# A minibinder against a hydrogenase expression/formation protein

The surface covered by the binder was a largely helical patch on a hydrogenase expression/formation protein from Legionella geestiana, where methionine and leucine side chains lay among charged residues. The structures and binding outcomes described here were all computed, and none was measured in an experiment.

Target sequence, possibly a single domain of the protein: MTRLRVLGIGSPFGDDRLGWEVIKGLQQCAPLQALTDDKLQLQCCDRPGMRLLELMRNAQSVILIDAVKSGARPGTLHALQMSDLAGLNAPFSSHASGVADALKMGEVLKLLPPELLIYGIAIEDAGAGFIGTKHARDVVKRLVSRIAKRILTQY

Starting binder, 90 residues: NDDEKYDFYIVLLEYPKKGKYLVAAAFLPKGKRSEKEIKRIGRKIGRRLLKKDIKRKGLKFEDANVHVFPIESKEELKEPYEIIKRKFVN

Predicted complex (target, then binder):
Amino acid sequence: MTRLRVLGIGSPFGDDRLGWEVIKGLQQCAPLQALTDDKLQLQCCDRPGMRLLELMRNAQSVILIDAVKSGARPGTLHALQMSDLAGLNAPFSSHASGVADALKMGEVLKLLPPELLIYGIAIEDAGAGFIGTKHARDVVKRLVSRIAKRILTQY
Amino acid sequence: NDDEKYDFYIVLLEYPKKGKYLVAAAFLPKGKRSEKEIKRIGRKIGRRLLKKDIKRKGLKFEDANVHVFPIESKEELKEPYEIIKRKFVN
């Protein structure tokens, strides 16, 4: 059992790597490196589908980070809690919303962690290289800082 | 009490290309089992329990991604099963 697991969800293709970039930034955060695995685990996941439910097991709290095709300007940050799961499909219109399906299945099957927070980084459908921009680097840095501060105030 | 005699599991078969899911509950005598052993046994039991449903829906077991989830209480099985029955399982 770990207190907190942070899962960066993505793939090696273009803007879909953004969740992994946030995990890399968190791994380089010195105050977090002092936390033992029973307090904090950081992990990249390659589009897990329903395996996401396995990846969330044995954690009191889970933070998910995913690139989402929400219709918002690239880099817009969405934050959703467990109470927001009913609306996941409506504001996150995406052809590859495996996370949304997994979370809805987990809710139905009572397999979700007690605490769940989802960060979505808005991208466009075309995946046209937002990840390579200064704006994308600034968004990743801001989210790393936000998550790190949230983690450290709990300890 | 059954919770003292058994370990309980949800077995989920995921068919991503078909957008379908099959769910079964499995009960095993209480015992210490590794994650690898739980997965192996869950595949075997899930195949047996869902054999007719797989055939009826024109699916093949070998095309499924199999997920096995330990649960702590028999009572936790009632609500998930009834909910899933409306959408994914006969």

The starting binder met the target with three strands and its second helix. On the first strand, I10 touched target L109, while L12 and E14 lay against target M50. Binder Y21, on the second strand, reached target M50 and M105. On the third, H67 and F69 covered target M50, R51, L53, E54 and L111. The second helix ran past target V108, L109 and K110.

Each mutant was built from the template, meaning the best design up to that point, and compared with it.

## The first strand and the flanking helices

The first mutant combined E14L, E35D and I83W, and its predicted binding was reduced. Binder E14 had both rested against target M50 and formed a hydrogen bond to its backbone, a bond that a leucine side chain cannot make. Position 35, in the first helix, had no stable contact, while I83, in the second, had touched target V108. The mutant could not be placed reliably on the target, so the three effects could not be separated.

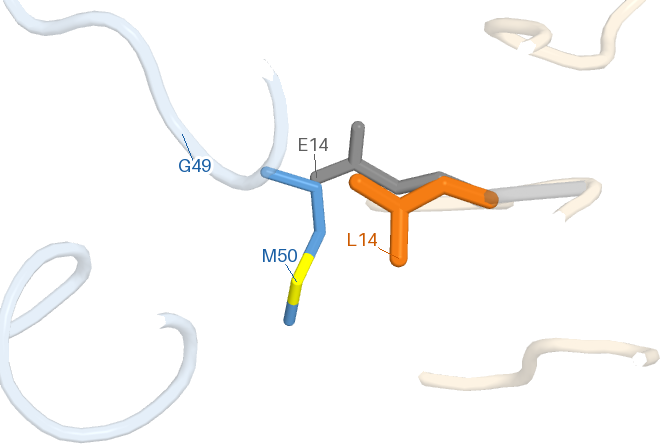
E14L near target G49 and M50, with the mutant laid onto the earlier design's pose and the old side chain in gray, the new one in orange and target residues in blue. Throughout, dashed lines are the polar contacts of just the one model drawn; the description keeps to bonds found in a majority of the models.

With E14M, P70L and I71H, the modelled interaction also became weaker. Methionine offered a flexible, nonpolar side chain in place of the carboxylate at position 14. Binder P70, on the third strand, and I71, in the following loop, had only grazed target R57 and L111, respectively. Again no dependable binding geometry emerged, and the template was retained.

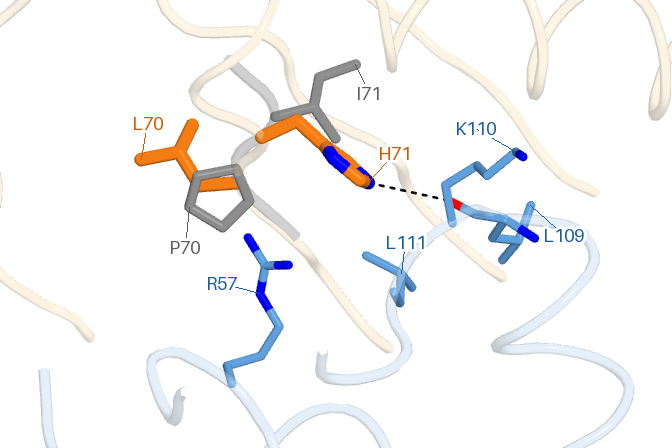
P70L and I71H with target R57, L109, K110 and L111.

The substitutions F27R, E75K and K87E produced a large improvement in predicted binding. None of these residues, the first on the second strand and the others on the second helix, made a lasting target contact before or after. The binder shifted, giving up the salt bridge from its E79 to target K110 and the contact from its I83 to target V108. The contacts did not explain the gain, although altered surface charge or folding preferences may have contributed. This mutant became the template, carrying all three substitutions forward.

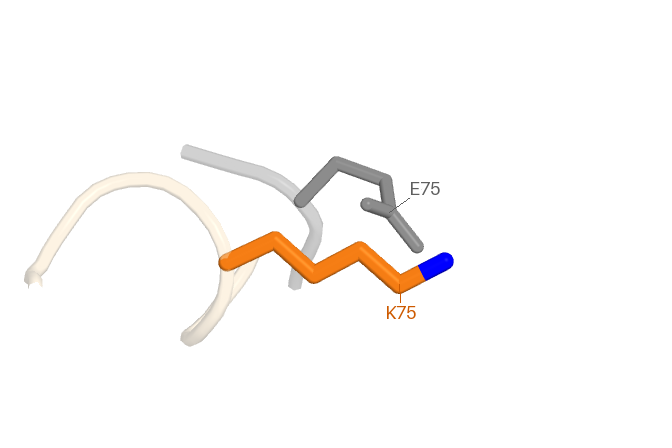
E75K, with no target residue close enough to be drawn.

E14K, tested alone, was predicted to bind much more weakly. Lysine reversed the charge and could not accept a hydrogen bond as glutamate can, and the complex no longer had a well-defined arrangement. This isolated position 14 as sensitive and suggested that its bond to the target M50 backbone helped locate the binder.

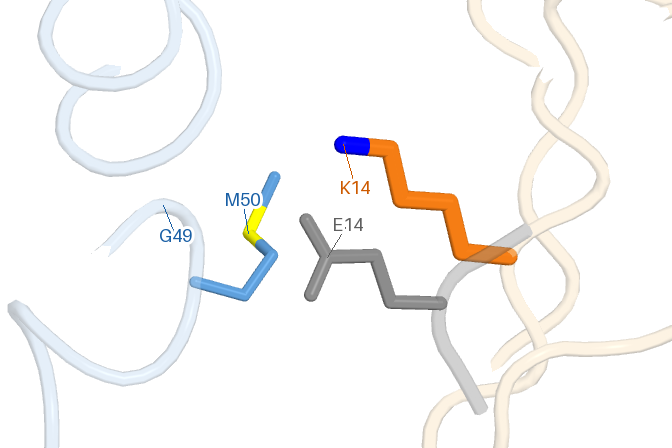
E14K beside target G49 and M50.

## The nonpolar contacts from M50 to L111

Introducing I10F and I84F together reduced predicted binding. Binder F10 touched target L109, as isoleucine had. Position 84, on the second helix, had no persistent contact in the template but now reached target M105, as did binder F88 after a shift of the binder. The added contacts brought no advantage, perhaps because the larger rings displaced an arrangement that had fitted better.

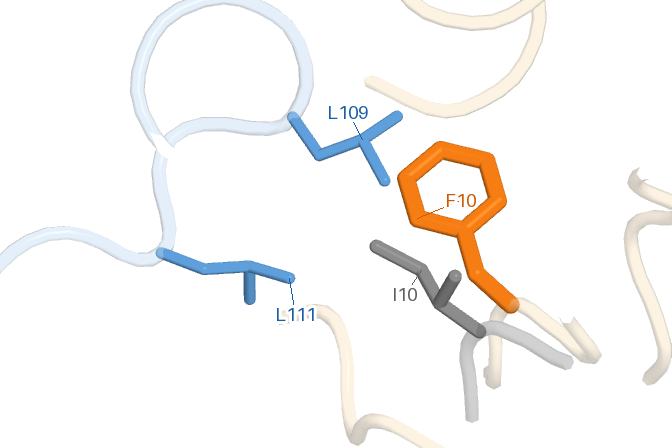
I10F with target L109 and L111.

The modelled interaction was far weaker for the mutant carrying H67Y, F69K and I84Y. Binder H67 had lain against target M50 and R51 and hydrogen-bonded to E54, while F69 had covered target L53, E54 and L111. The mutant found no reliable placement. Putting a charged lysine against two leucines was a plausible cause, though either tyrosine could have contributed.

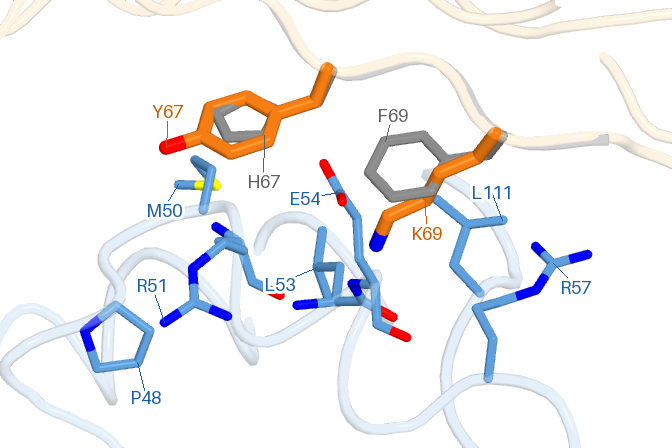
H67Y and F69K among target P48, M50, R51, L53, E54, R57 and L111, with the mutant laid onto the earlier design's pose.

I84Y by itself left predicted binding essentially unchanged and was not adopted. The binder moved, but tyrosine engaged the target no more consistently than isoleucine had. This pointed to the third-strand substitutions as the likelier source of the preceding loss.

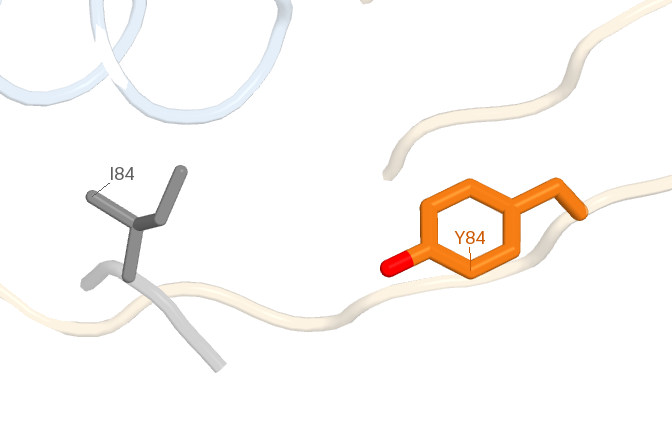
I84Y, with the old binder laid onto the new pose and no target residue near enough to be drawn.

Pairing E14D with V23T sharply reduced predicted binding. Aspartate preserved the negative charge and the contact with target M50, but the backbone hydrogen bond disappeared, probably because the side chain was one methylene shorter. On the second strand, V23 had brushed target M105 and L109, whereas T23 settled against L109. The binder shifted and its F88 met target M105. Charge alone appeared insufficient at position 14, although the polar threonine beside a leucine may also have been costly.

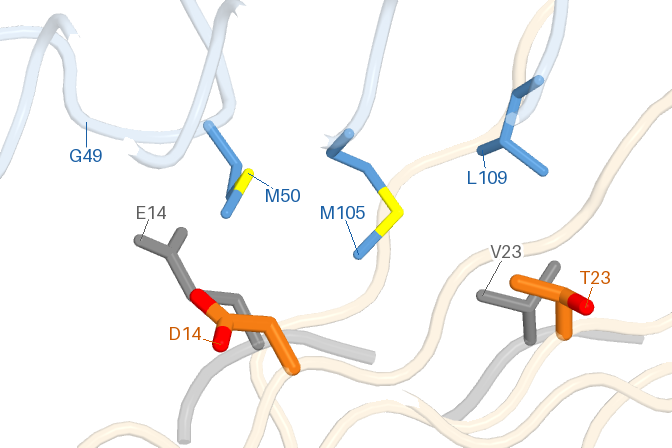
E14D and V23T with target G49, M50, M105 and L109.

The mutant with E14W and F69R was likewise predicted to bind far more weakly. It replaced both the glutamate bonded to target M50 and the phenyl ring beside target L53 and L111, and its position on the target was left uncertain. Arginine might have seemed a partner for target E54, but the neighbouring leucines would be expected to favor a nonpolar group. Neither substitution could be blamed individually.

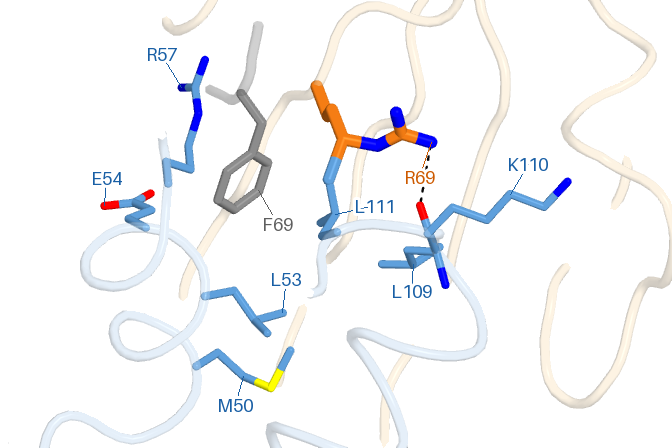
F69R with target M50, L53, E54, R57, L109, K110 and L111.

H67F together with I83E strengthened the modelled interaction. Phenylalanine gave up the histidine's hydrogen bond to target E54, yet lay against M50, R51 and E54. Its ring may have suited the methionine and the aliphatic portions of the two charged side chains. Binder V23 also gained a contact with target M105, while position 83 had no regular partner before or after. The contacts made F67 the more obvious explanation, but it was not tested alone. Both substitutions entered the template.

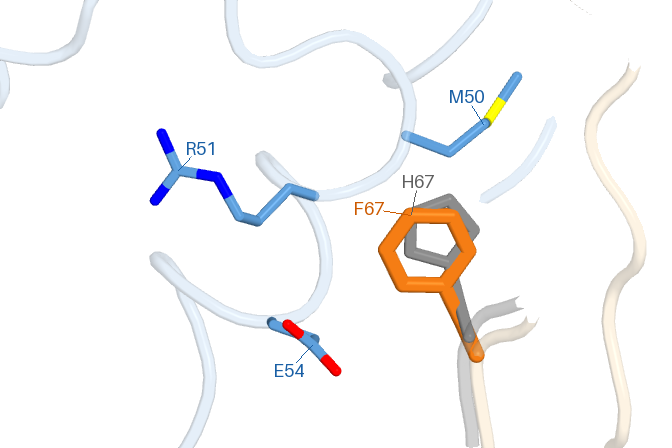
H67F with target M50, R51 and E54.

## The second helix and the charged rim

L77I made no appreciable difference to predicted binding. This second-helix leucine had only skimmed target L109, and isoleucine lost that marginal contact, which apparently contributed little. The template kept leucine.

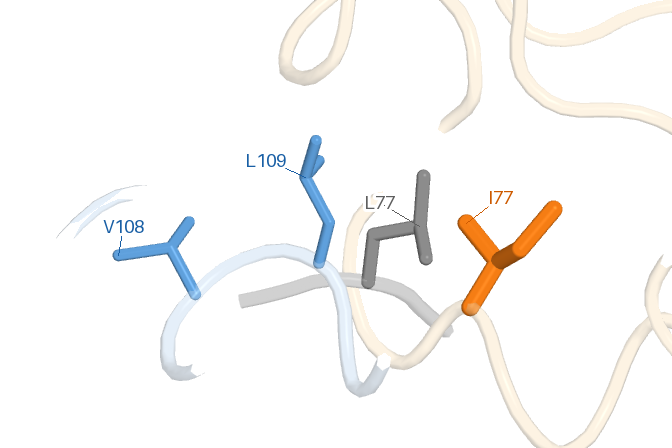
L77I near target V108 and L109.

The single substitution Y21L weakened the modelled interaction. In the template, binder Y21 lay against target M50 and M105 and hydrogen-bonded to D101, but leucine kept only the M50 contact. Elsewhere, binder V23 lost target M105 and L109, and the P70 backbone lost a hydrogen bond to target R57. A new salt bridge from binder E35 to target R57 did not compensate, nor did contacts from binder I84 to target M105 and binder F88 to target D101. Tyrosine seemed to suit this boundary by offering a ring to the methionines and a hydroxyl to the aspartate.

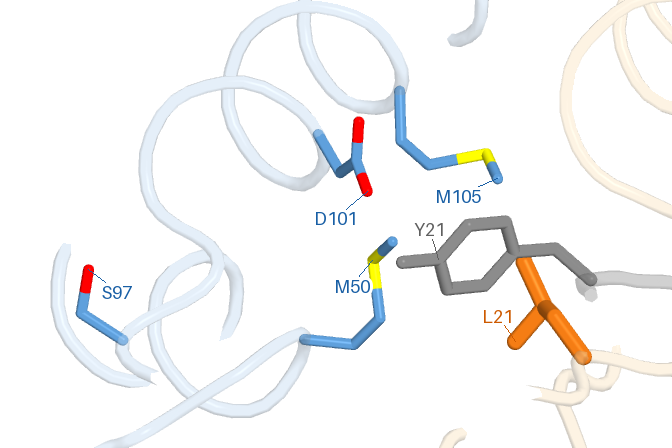
Y21L with target M50, S97, D101 and M105.

The P80A mutant was predicted to bind more tightly. Proline, in the second helix, had no consistent target contact in the template, and alanine only lightly touched target V108 and L109. The binder shifted, so that its E35 formed a salt bridge with target R57, F69 reached target L109, and Y21 rested against target D101. Binder Y21 and V23 left target M105, and V23 also left L109. Because alanine restores a backbone hydrogen-bond donor, a more regular helix may have allowed this reseating. The mutant became the new template.

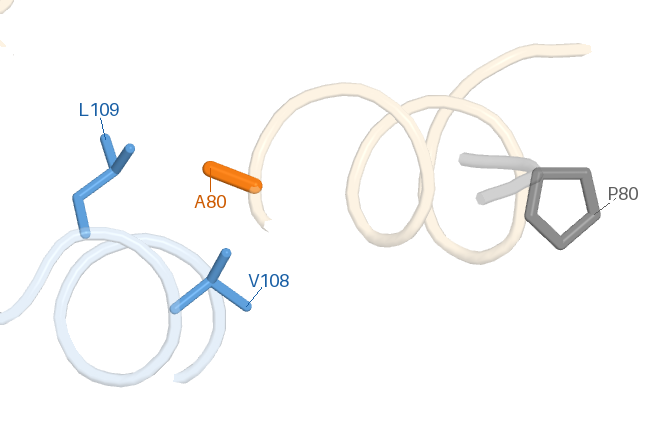
P80A near target V108 and L109, with the old binder laid onto the new pose.

Combining E14W, Y21K and E35Y lowered predicted binding. Binder W14 spread across target P48, G49 and M50 but lacked the backbone hydrogen bond. K21 kept the contact with target M50 and formed a salt bridge to D101 in place of tyrosine's hydrogen bond. Y35 exchanged the salt bridge to target R57 for a simple contact and hydrogen-bonded to target E54. Each new residue found a partner, but together they apparently replaced less than they removed.

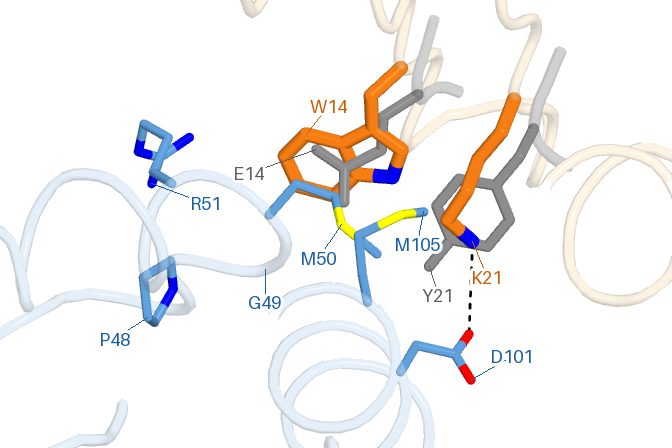
E14W and Y21K with target P48, G49, M50, R51, D101 and M105.

Predicted binding was about the same after I41E. This first-helix position stayed clear of the target with either side chain. Binder E87 gained a contact with target K104 without evident benefit, and the substitution was not kept.

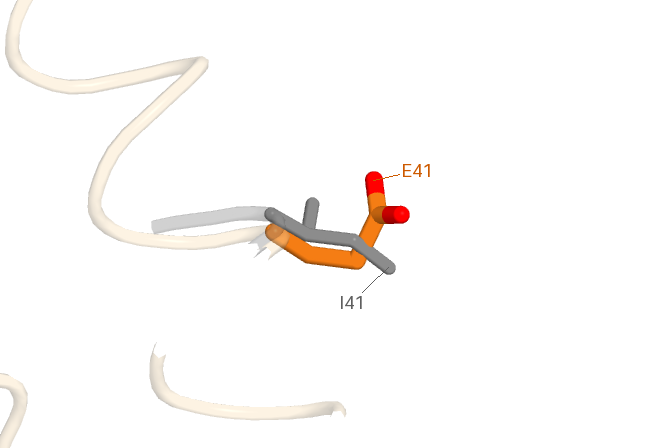
I41E, with no target residue within drawing distance.

With E14R, E35F and F88G, the modelled interaction became much weaker. These substitutions removed the glutamate bonded to target M50, the glutamate paired with target R57, and a second-helix ring that by then touched target M50, D101, K104 and M105. No trustworthy arrangement remained. Glycine could also have loosened the helix, but the individual costs were unresolved.

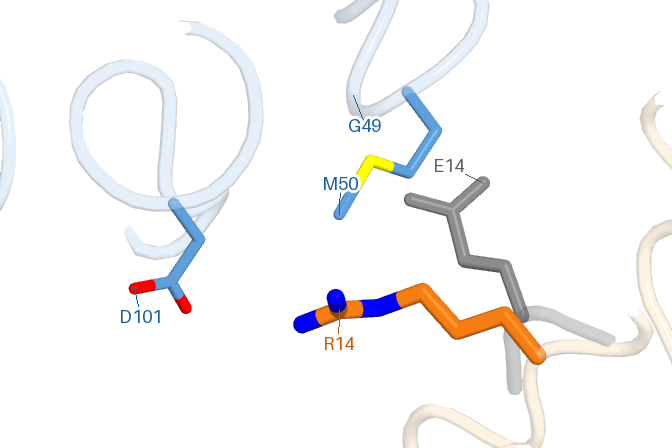
E14R with target G49, M50 and D101.

## The interface as a whole

The best design was the template established by P80A, which also carried F27R, H67F, E75K, I83E and K87E. Its interface was modelled with confidence, and its predicted binding was far stronger than that of the starting binder.

Final sequence: NDDEKYDFYIVLLEYPKKGKYLVAAARLPKGKRSEKEIKRIGRKIGRRLLKKDIKRKGLKFEDANVFVFPIESKKELKEAYEEIKREFVN

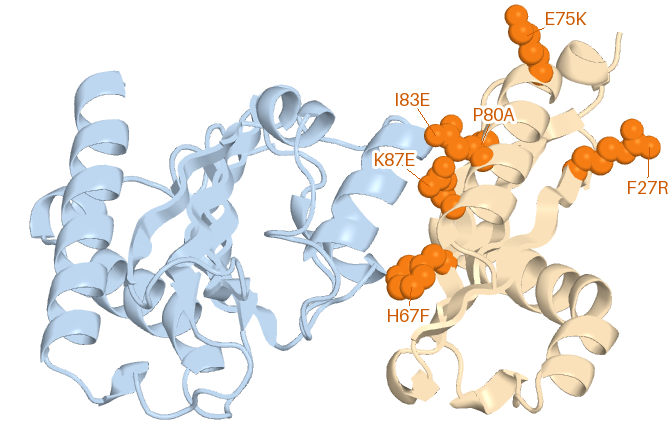
The final complex, with the target in pale blue, the binder in pale orange and side chains that differ from the start as orange spheres.

The predictions favored nonpolar cover for the target's methionines and leucines. Binder L12 and F88 lay against target M50 and M105, I10 against L109, and I84 against M105 and V108. Phenylalanines at binder positions 67 and 69 covered the region from target M50 to E54 and reached L109 and L111. Alanine was preferred to proline at position 80. At the rim, binder E35 and E76 paired with target R57 and K110, although the value of these salt bridges was not tested separately.

The clearest polar preferences were glutamate at binder position 14, reaching the target M50 backbone, and tyrosine at 21, bonding to target D101. Every mutant that replaced either had reduced predicted binding. With less certainty, since they came in combinations, the predictions also argued against a positive charge at 69, paired phenylalanines at 10 and 84, and loss of the ring at 88.